# Substitutions in a nanobody against a Gordonia crocea membrane protein

The target was a Mycobacterium membrane protein from Gordonia crocea.

Target sequence: MAVLGVAALSPSLLAVGPAHAFGETSVTYYAVSDMPHNGSWTWYDANSRPTTLKFATFFSQRADGKWFAQQTVLTRSTDPRIGMTFASRGQYAGCRVYLNGNRIRVNVARTKKKDATVTC

Starting nanobody, numbered sequentially along the chain: QVQLVESGGGLVQAEGSLRLSCLVSGDISINPLMGWYRQAPGKQREFVARIEFNGGTYYADSVRGRFTISKDNSKKTLYLQMGSLQPEDTAVYYCRLVSIFDYWGQGTQVTVSS

Predicted structure:
């Protein structure tokens, strides 16, 4: 086939490619809050060390009104340490962890007060 | 939906300089993991440079000292400053943003002639 349709080719080129094609492992941490301004968000970096964003501010909002953000770590380790903890300033905290594009963890914490805290 | 658009490629004589730009739209990362890769005709696509969350930069040995990666989060733009260009640097240069999925730009051609 000499030519693929532009629409079909374009989406594939924009979103395709194996995450580990270059001897890499990608870990994406995704956090959700009912508030845009939040507490601490800790995850493990490329050297399996804790990295903390002390006052996480989210600037993206889902259709359901919840705020979210994500962080990706790219590592060559064969056994990377994977995990996150996130403290919302509200009643809802959610997390997800993606490994090479596959969701491997999901959790939600709710509280009737404030500062819901979730671990993945 | 994340989109990456490269610009700044072209024809340049050996020992010359170019600056590549990559405009990012639709990205939701606080500080995205981004980099530059290149592919010469008949060769595998190879790593050139990466900038990570903490601002740390990494370079392929073949470009260290000649190329500088940087980004401007306010303009949502990733840069590659290429100096001391050689014919071996001739390639299509691709911007990459790594998140849940790998996102790649369309590429921009850099041709270094003598």
């Amino acid at each position: 086939m000499a030519v693929l349709g532009v629409a079909a080719l374009s989406p594939s080129l924009l979103a395709v490619g194996p995450a580990h094609a270059f001897g890499e492992t990608s870990v994406t941490y995704y956090a959700v809050s009912d508030m845009p301004h939040n507490g601490s968000w800790t995850w493990y970096d490329a050297n399996s060390r804790p990295t903390t964003l002390k006052f996480a501010t989210f600037f993206s909002q889902r259709a359901d009104g919840k705020w979210f953000a994500q962080q990706t770590v790219l590592t060559r380790s064969t056994d990377p340490r994977i995990g996150m903890t996130f403290a919302s300033r509200g009643q809802y905290a959610g997390c997800r962890v993606y490994l090479n594009g596959n969701r491997i963890r999901v959790n939600v914490a709710r509280t009737k007060k404030k500062d819901a805290t979730v671990t993945c | 939906q994340v989109q990456l658009v490269e610009s700044g490629g072209g024809l340049v004589q050996a020992e010359g300089s170019l600056r590549l730009s990559c405009l990012v739209s639709g990205d939701i990362s606080i500080n995205p993991l981004m980099g530059w890769y290149r592919q010469a005709p008949g060769k595998q696509r190879e790593f050139v440079a990466r900038i990570e969350f903490n601002g740390g930069t990494y370079y392929a040995d073949s470009v260290r000292g000649r190329f500088t990666i940087s980004k401007d989060n306010s303009k949502k733009t990733l840069y590659l400053q290429m100096g001391s260009l050689q014919p071996e640097d001739t390639a299509v240069y691709y911007c990459r943003l790594v998140s849940i999925f790998d996102y790649w730009g369309q590429g921009t051609q850099v041709t270094v002639s003598s």

Nothing was measured; all structures and effects on binding were computed predictions.

## Round 1: valine 98 to glutamate, isoleucine 100 to valine

In the binder's CDR3, Val98 touched target Thr72 and Leu74, while Ile100 touched target Thr28 and Tyr98. With both substitutions, the binder was predicted to greatly underperform the starting design, which remained the incumbent. No reliable pose emerged; a charge may have suited the partly nonpolar site poorly.

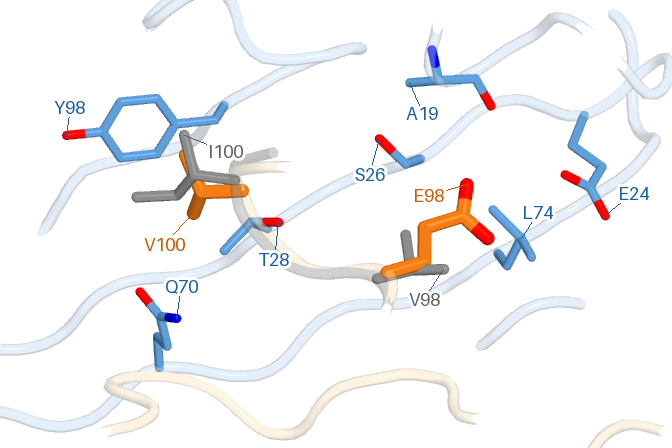
Valine 98 to glutamate and isoleucine 100 to valine on the earlier pose, with old side chains gray, new ones orange and target residues, including Leu74 and Tyr98, blue. Dashes in these pictures mark polar contacts in a single prediction; only those that persist from model to model count as bonds in the text.

## Round 2: isoleucine 28 to proline, leucine 33 to proline

In the binder's CDR1, Ile28 rested against target Phe68 and Gln70, and Leu33 against target Val73 and Leu74. The substitutions yielded a far looser predicted binder. Its placement was uncertain, perhaps because proline's rigid ring distorted the loop.

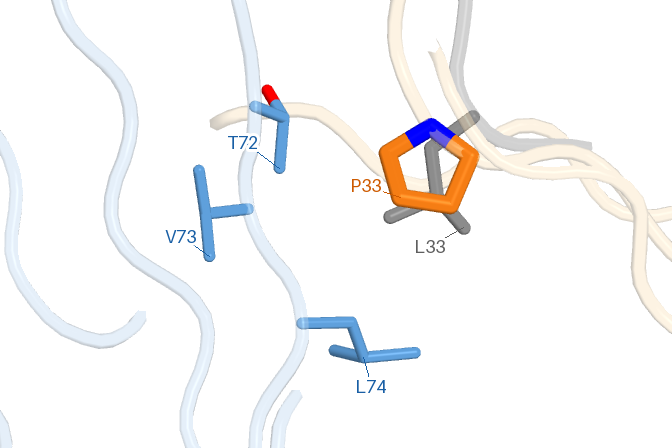
Leucine 33 to proline on the earlier pose, near target Val73 and Leu74.

## Round 3: asparagine 31 to proline, isoleucine 100 to serine, tyrosine 103 to leucine

Of these binder residues, only Ile100 had steady partners, target Thr28 and Tyr98. Predicted binding was sharply down. No dependable pose formed, and either lost nonpolar packing or altered loop shape could have been responsible.

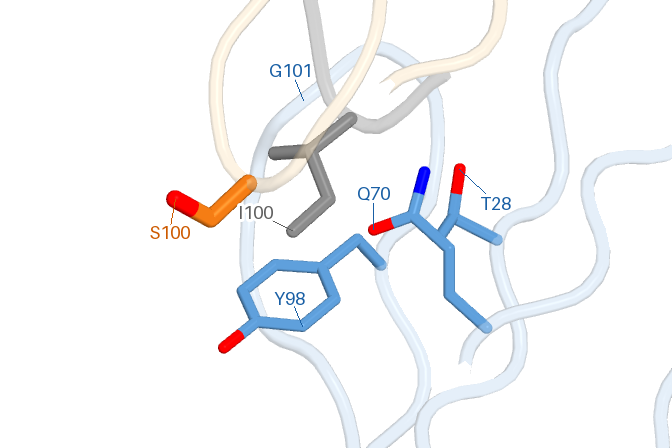
Isoleucine 100 to serine, near target Thr28 and Tyr98.

## Round 4: isoleucine 30 to glutamine, leucine 33 to aspartate, phenylalanine 53 to leucine

Binder Ile30 touched target Trp41 and Ala69, Leu33 met target Val73 and Leu74, and Phe53 in CDR2 met target Trp43. Relative to the incumbent, the substitutions were predicted to strongly disfavor complex formation. The pose was unresolved, though aspartate plausibly clashed with its hydrophobic surroundings.

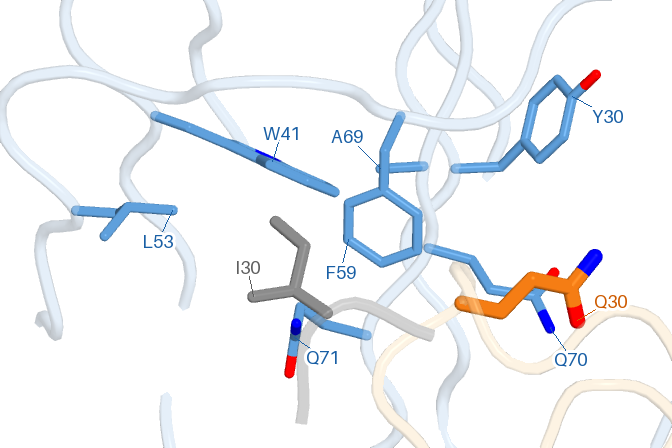
Isoleucine 30 to glutamine on the earlier pose, near target Trp41 and Ala69.

## Round 5: isoleucine 30 to tyrosine, aspartate 102 to glycine

Besides its packing, binder Ile30 shared a backbone hydrogen bond with target Gln70; Asp102 grazed target residues 15 to 18. The variant was predicted to bind more loosely. It could not be placed reliably, possibly owing to tyrosine's bulk or glycine's flexibility.

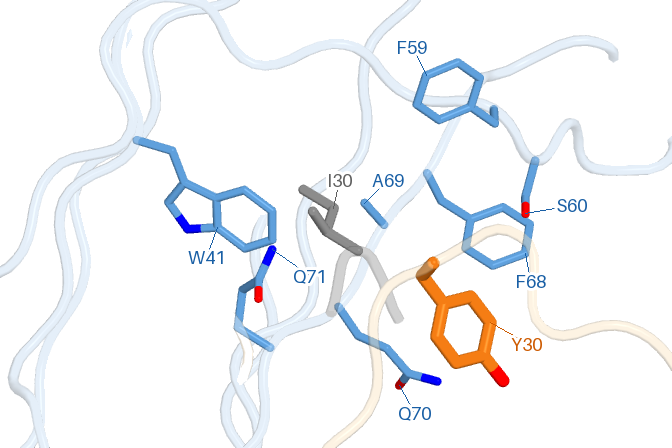
Isoleucine 30 to tyrosine, near target Trp41 and Gln70.

## Round 6: serine 99 to aspartate, isoleucine 100 to glycine

Both binder residues made backbone hydrogen bonds to target Thr28, and Ile100 also leaned on target Tyr98. Binding was expected to be much looser than the incumbent's. No clear pose appeared, and glycine presumably sacrificed the side-chain packing.

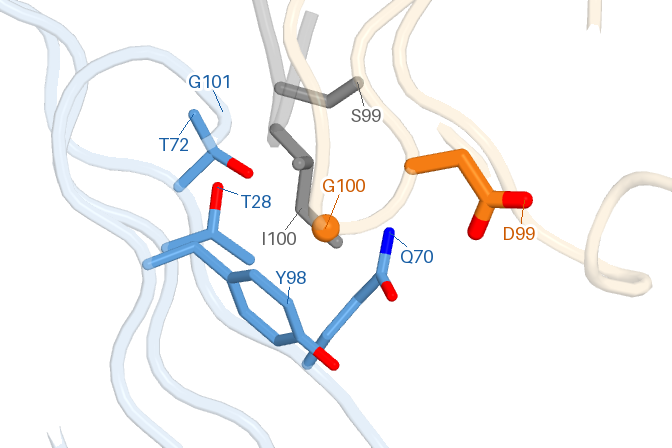
Serine 99 to aspartate and isoleucine 100 to glycine, near target Thr28.

## Round 7: leucine 33 to arginine, tyrosine 103 to asparagine

Binder Leu33 lay against target Val73 and Leu74, whereas Tyr103 lacked a steady partner. With these substitutions, the modelled binder fell far short of the incumbent. Its contacts were uncertain; a charge beside nonpolar residues was a plausible cost, but neither change was isolated.

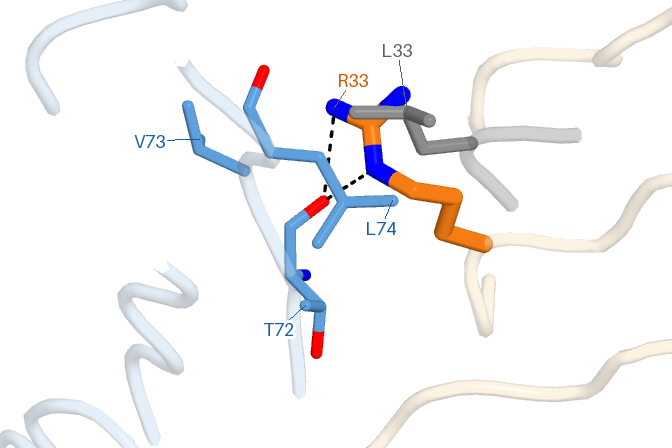
Leucine 33 to arginine, near target Val73 and Leu74.

## Round 8: arginine 96 to isoleucine, isoleucine 100 to threonine

Binder Arg96, in CDR3, formed a salt bridge with target Glu24 and touched target Phe22; Ile100 met target Thr28 and Tyr98. The pair yielded a much looser predicted binder. Without a trustworthy pose, loss of charge pairing was only a likely contributor.

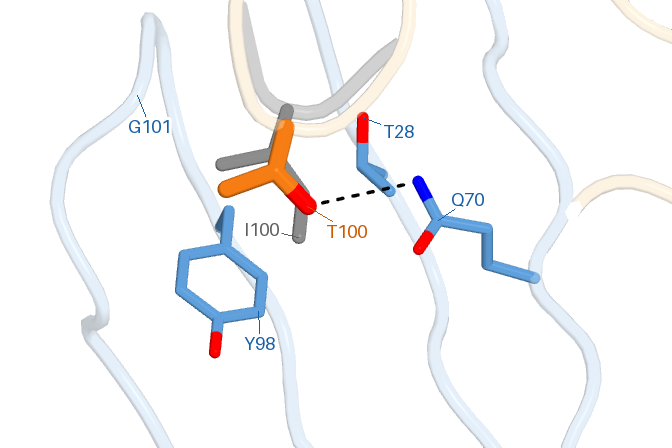
Isoleucine 100 to threonine, near target Thr28 and Tyr98.

## Round 9: isoleucine 28 to tryptophan

Binder Ile28 contacted target Phe68 and Gln70. Predicted binding was essentially flat, and the incumbent stayed. The pose shifted, Trp28 found no lasting partner, and binder Arg96 left target Phe22, suggesting that these contacts were dispensable.

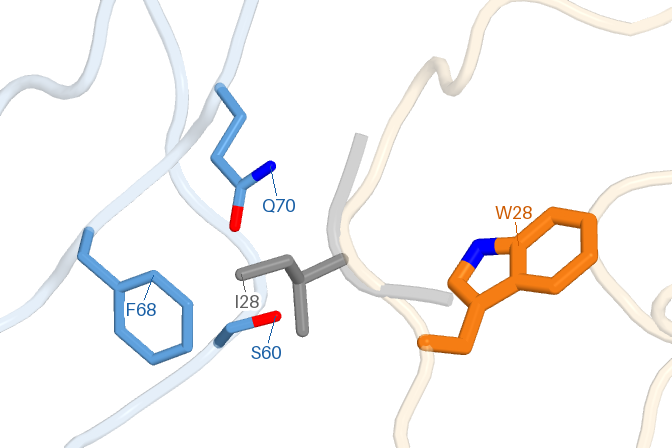
Isoleucine 28 to tryptophan, near target Phe68 and Gln70.

## Round 10: phenylalanine 101 to methionine, aspartate 102 to arginine

Binder Phe101 had no consistent contact, and Asp102 only brushed target residues 15 to 18. Relative to the incumbent, the pair was predicted to disfavor complex formation. No firm pose emerged, and the sparse original contacts offered no explanation.

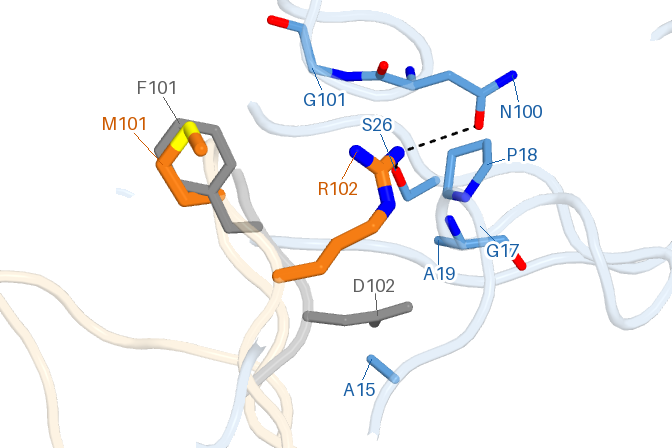
Phenylalanine 101 to methionine and aspartate 102 to arginine, near target Ala15 and Pro18.

## Round 11: serine 29 to glycine, isoleucine 30 to serine, tyrosine 58 to glutamate

Binder Ser29 grazed target Gln70, Ile30 engaged target Trp41, Ala69 and Gln70, and Tyr58 in CDR2 had no steady partner. The variant was predicted to bind more tightly and became the incumbent.

In a shifted pose, binder Ser30 and Asn31 hydrogen-bonded to the backbone of target Gln70, while Gly29 and Glu58 made no lasting contact. Binder Leu33 gained target Thr72 and Arg50 gained target Leu74; Phe53 left target Trp43 and Arg96 left target Phe22. Smaller CDR1 residues may have let the binder reseat, although no single substitution could be credited.

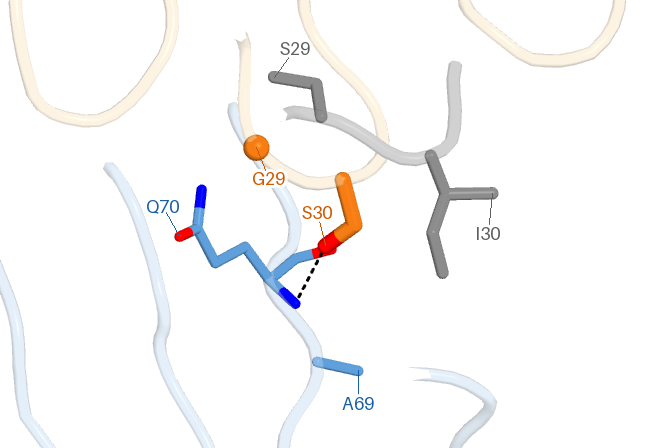
Serine 29 to glycine and isoleucine 30 to serine near target Ala69 and Gln70, with the old binder overlaid on the new pose.

## Round 12: arginine 96 to valine, valine 98 to leucine

Binder Arg96 paired with target Glu24, and Val98 touched target Thr72 and Leu74. Binding was expected to be far looser than the new incumbent's. Placement was unreliable, perhaps reflecting the missing salt bridge or crowding by leucine.

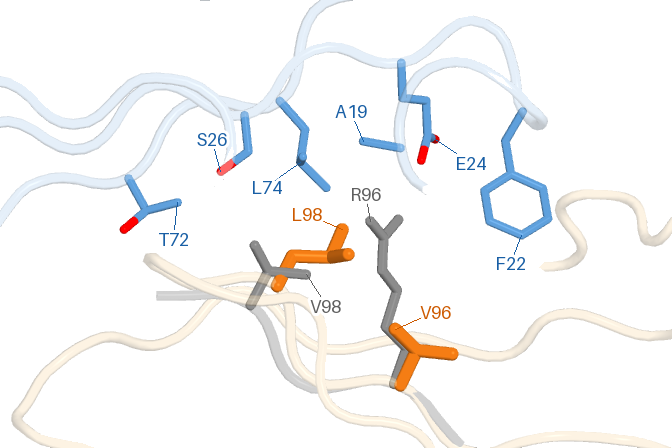
Arginine 96 to valine and valine 98 to leucine on the earlier pose, near target Glu24 and Leu74.

## Round 13: phenylalanine 101 to histidine, aspartate 102 to serine

Binder Phe101 skimmed target Gly101, and Asp102 now had no regular partner. With both substitutions, the binder was predicted to outperform the incumbent and replaced it. His101 likewise skimmed target Gly101 and Ser102 stayed unengaged, so contacts did not explain the gain.

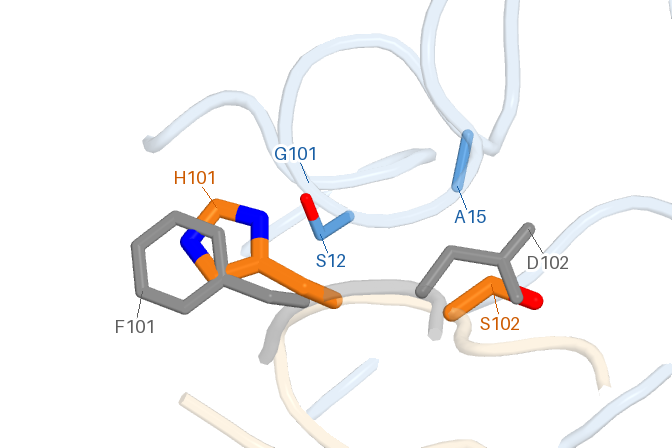
Phenylalanine 101 to histidine and aspartate 102 to serine, near target Ala15 and Gly101.

## Round 14: isoleucine 100 to leucine, serine 102 to glycine, tyrosine 103 to tryptophan

Binder Ile100 touched target Thr28, Gln70 and Tyr98; the other two lacked steady contacts. The substitutions yielded a far looser predicted binder.

The pose moved, and Leu100 kept only target Tyr98. Binder Gly102 bonded to the backbone of target Gly17, and Trp103 reached target Ala15 and Val16, but Asn31 lost target Gln70 and Leu33 lost target Thr72. The added contacts apparently could not offset those surrendered.

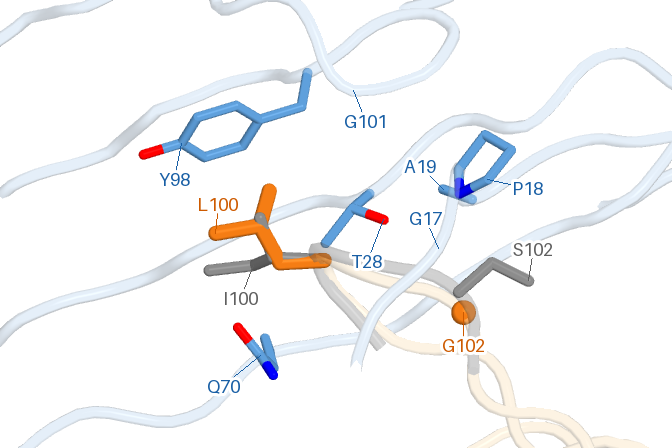
Isoleucine 100 to leucine and serine 102 to glycine, near target Gly17 and Tyr98.

## Round 15: arginine 50 to glutamine, isoleucine 100 to valine

Binder Arg50, in CDR2, formed a salt bridge with target Glu24 and touched target Leu74; Ile100 met target Thr28, Gln70 and Tyr98. Predicted binding was steeply down. No credible pose remained, plausibly because a charge pair and some packing disappeared together.

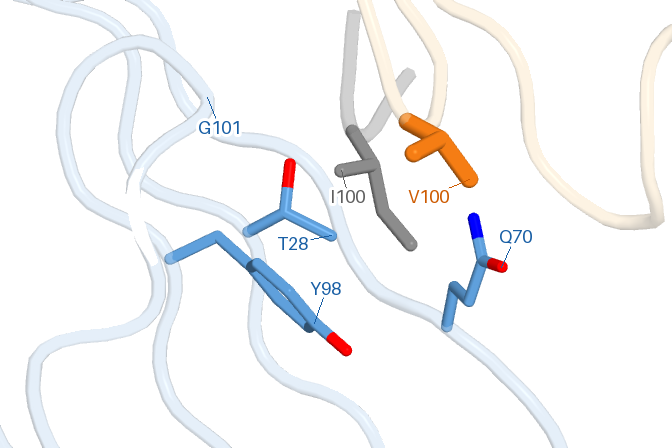
Isoleucine 100 to valine on the earlier pose, near target Thr28 and Tyr98.

## Round 16: tyrosine 103 to aspartate

Binder Tyr103 had no persistent target contact. Relative to the incumbent, aspartate was predicted to strongly disfavor complex formation. Asp103 was equally unengaged, but binder Asn31 lost target Gln70 and Phe53 regained target Trp43. The effect seemed indirect, perhaps through CDR3 conformation.

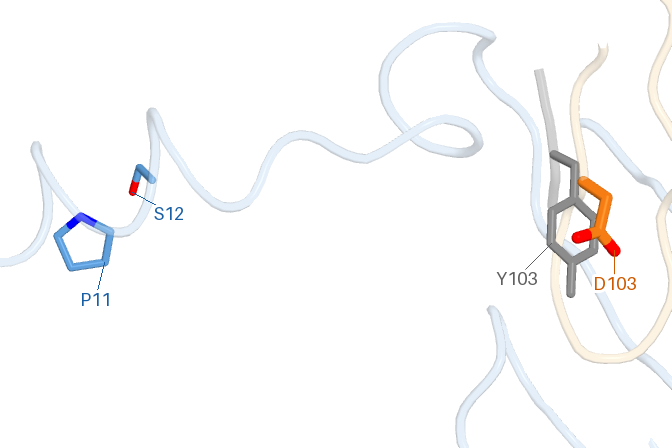
Tyrosine 103 to aspartate, near target Pro11 and Ser12.

## Round 17: serine 30 to valine, leucine 33 to isoleucine, serine 102 to asparagine

Binder Ser30 bonded to target Gln70, Leu33 spanned target Thr72 to Leu74, and Ser102 had no steady partner. The variant was predicted to bind about as well as the incumbent, which stayed.

Val30 engaged target Phe68 and Gln70, Asn102 bonded to target Ser26, and binder Ile100 and His101 engaged target Gly101. However, Ile33 missed target Val73 and binder Val98 lost target Thr72, so gains and losses may have cancelled.

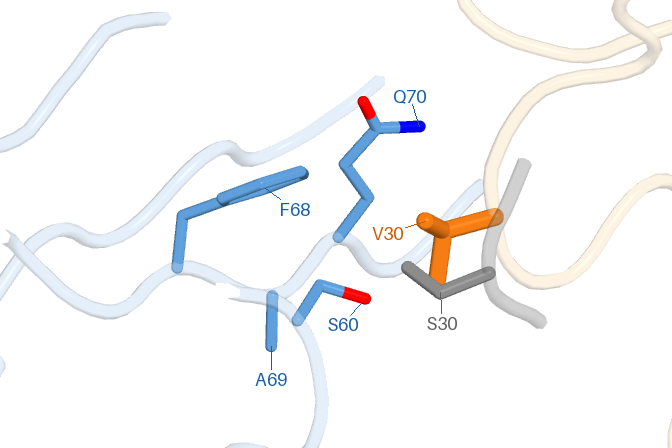
Serine 30 to valine, near target Phe68 and Gln70.

## Round 18: leucine 33 to isoleucine

Binder Leu33 lay across target Thr72, Val73 and Leu74. The variant was expected to bind more tightly than the incumbent and succeeded it. Ile33 kept all three contacts, binder Ile100 gained a backbone hydrogen bond with target Gly101, and Val98 lost target Thr72. Branching nearer the backbone may have adjusted the fit while preserving hydrophobic packing.

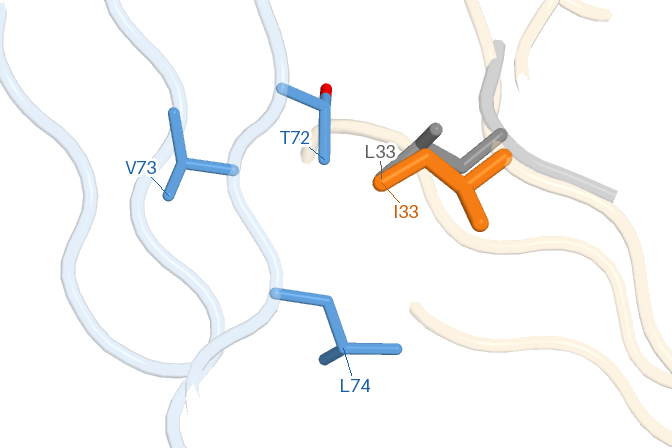
Leucine 33 to isoleucine, near target Thr72, Val73 and Leu74.

## Round 19: asparagine 31 to leucine, valine 98 to alanine, isoleucine 100 to aspartate

Binder Asn31 bonded to target Gln70, Val98 touched target Leu74, and Ile100 engaged target Thr28, Gln70, Tyr98 and Gly101. With these substitutions, the modelled binder greatly underperformed the incumbent. Its pose was indeterminate, probably reflecting losses of both hydrogen bonding and nonpolar surface.

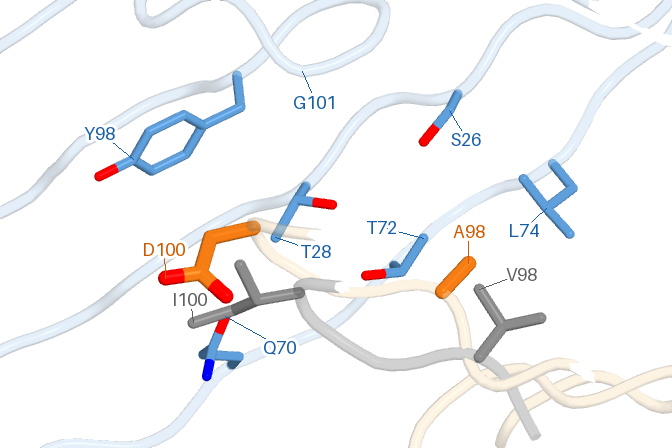
Valine 98 to alanine and isoleucine 100 to aspartate, near target Leu74 and Tyr98.

## The substitutions carried forward

The best design came from round 18 and carried Gly29, Ser30, Ile33, Glu58, His101 and Ser102. It was predicted to bind far better than the starting nanobody, with moderate confidence in its interface.

Final sequence: QVQLVESGGGLVQAEGSLRLSCLVSGDIGSNPIMGWYRQAPGKQREFVARIEFNGGTEYADSVRGRFTISKDNSKKTLYLQMGSLQPEDTAVYYCRLVSIHSYWGQGTQVTVSS

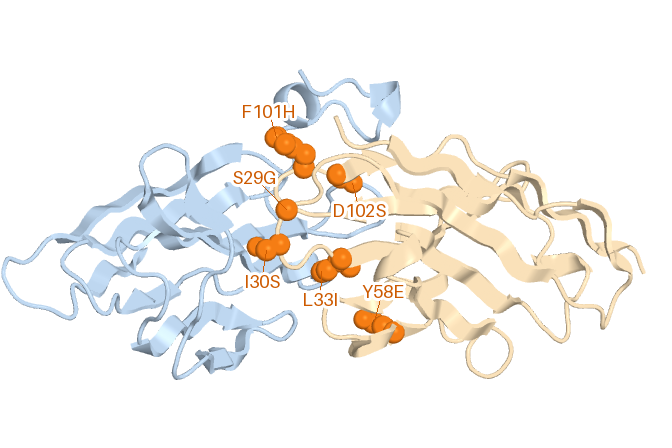
The final complex, with the target pale blue, the binder pale orange and substituted side chains as orange spheres.

The predictions favored branched hydrophobic residues against the target's strands: binder Ile33 across target Thr72 to Leu74, Val98 on target Leu74, and Ile100 on target Thr28, Gln70 and Tyr98. Small polar residues accompanied them, with binder Ser30 and Asn31 bonding to target Gln70 and Ser99 to target Thr28. At the target's loop, Glu24 paired with positively charged binder Arg50 and Arg96, while target Phe22 rested against framework Tyr37, Arg45 and Trp104.

The predictions disfavored variants with charge or proline at binder position 33, or with Arg50, Arg96, Val98 or Ile100 replaced, although those changes always came with others. They also favored keeping binder Tyr103, where aspartate alone was very costly despite the absence of a steady target contact.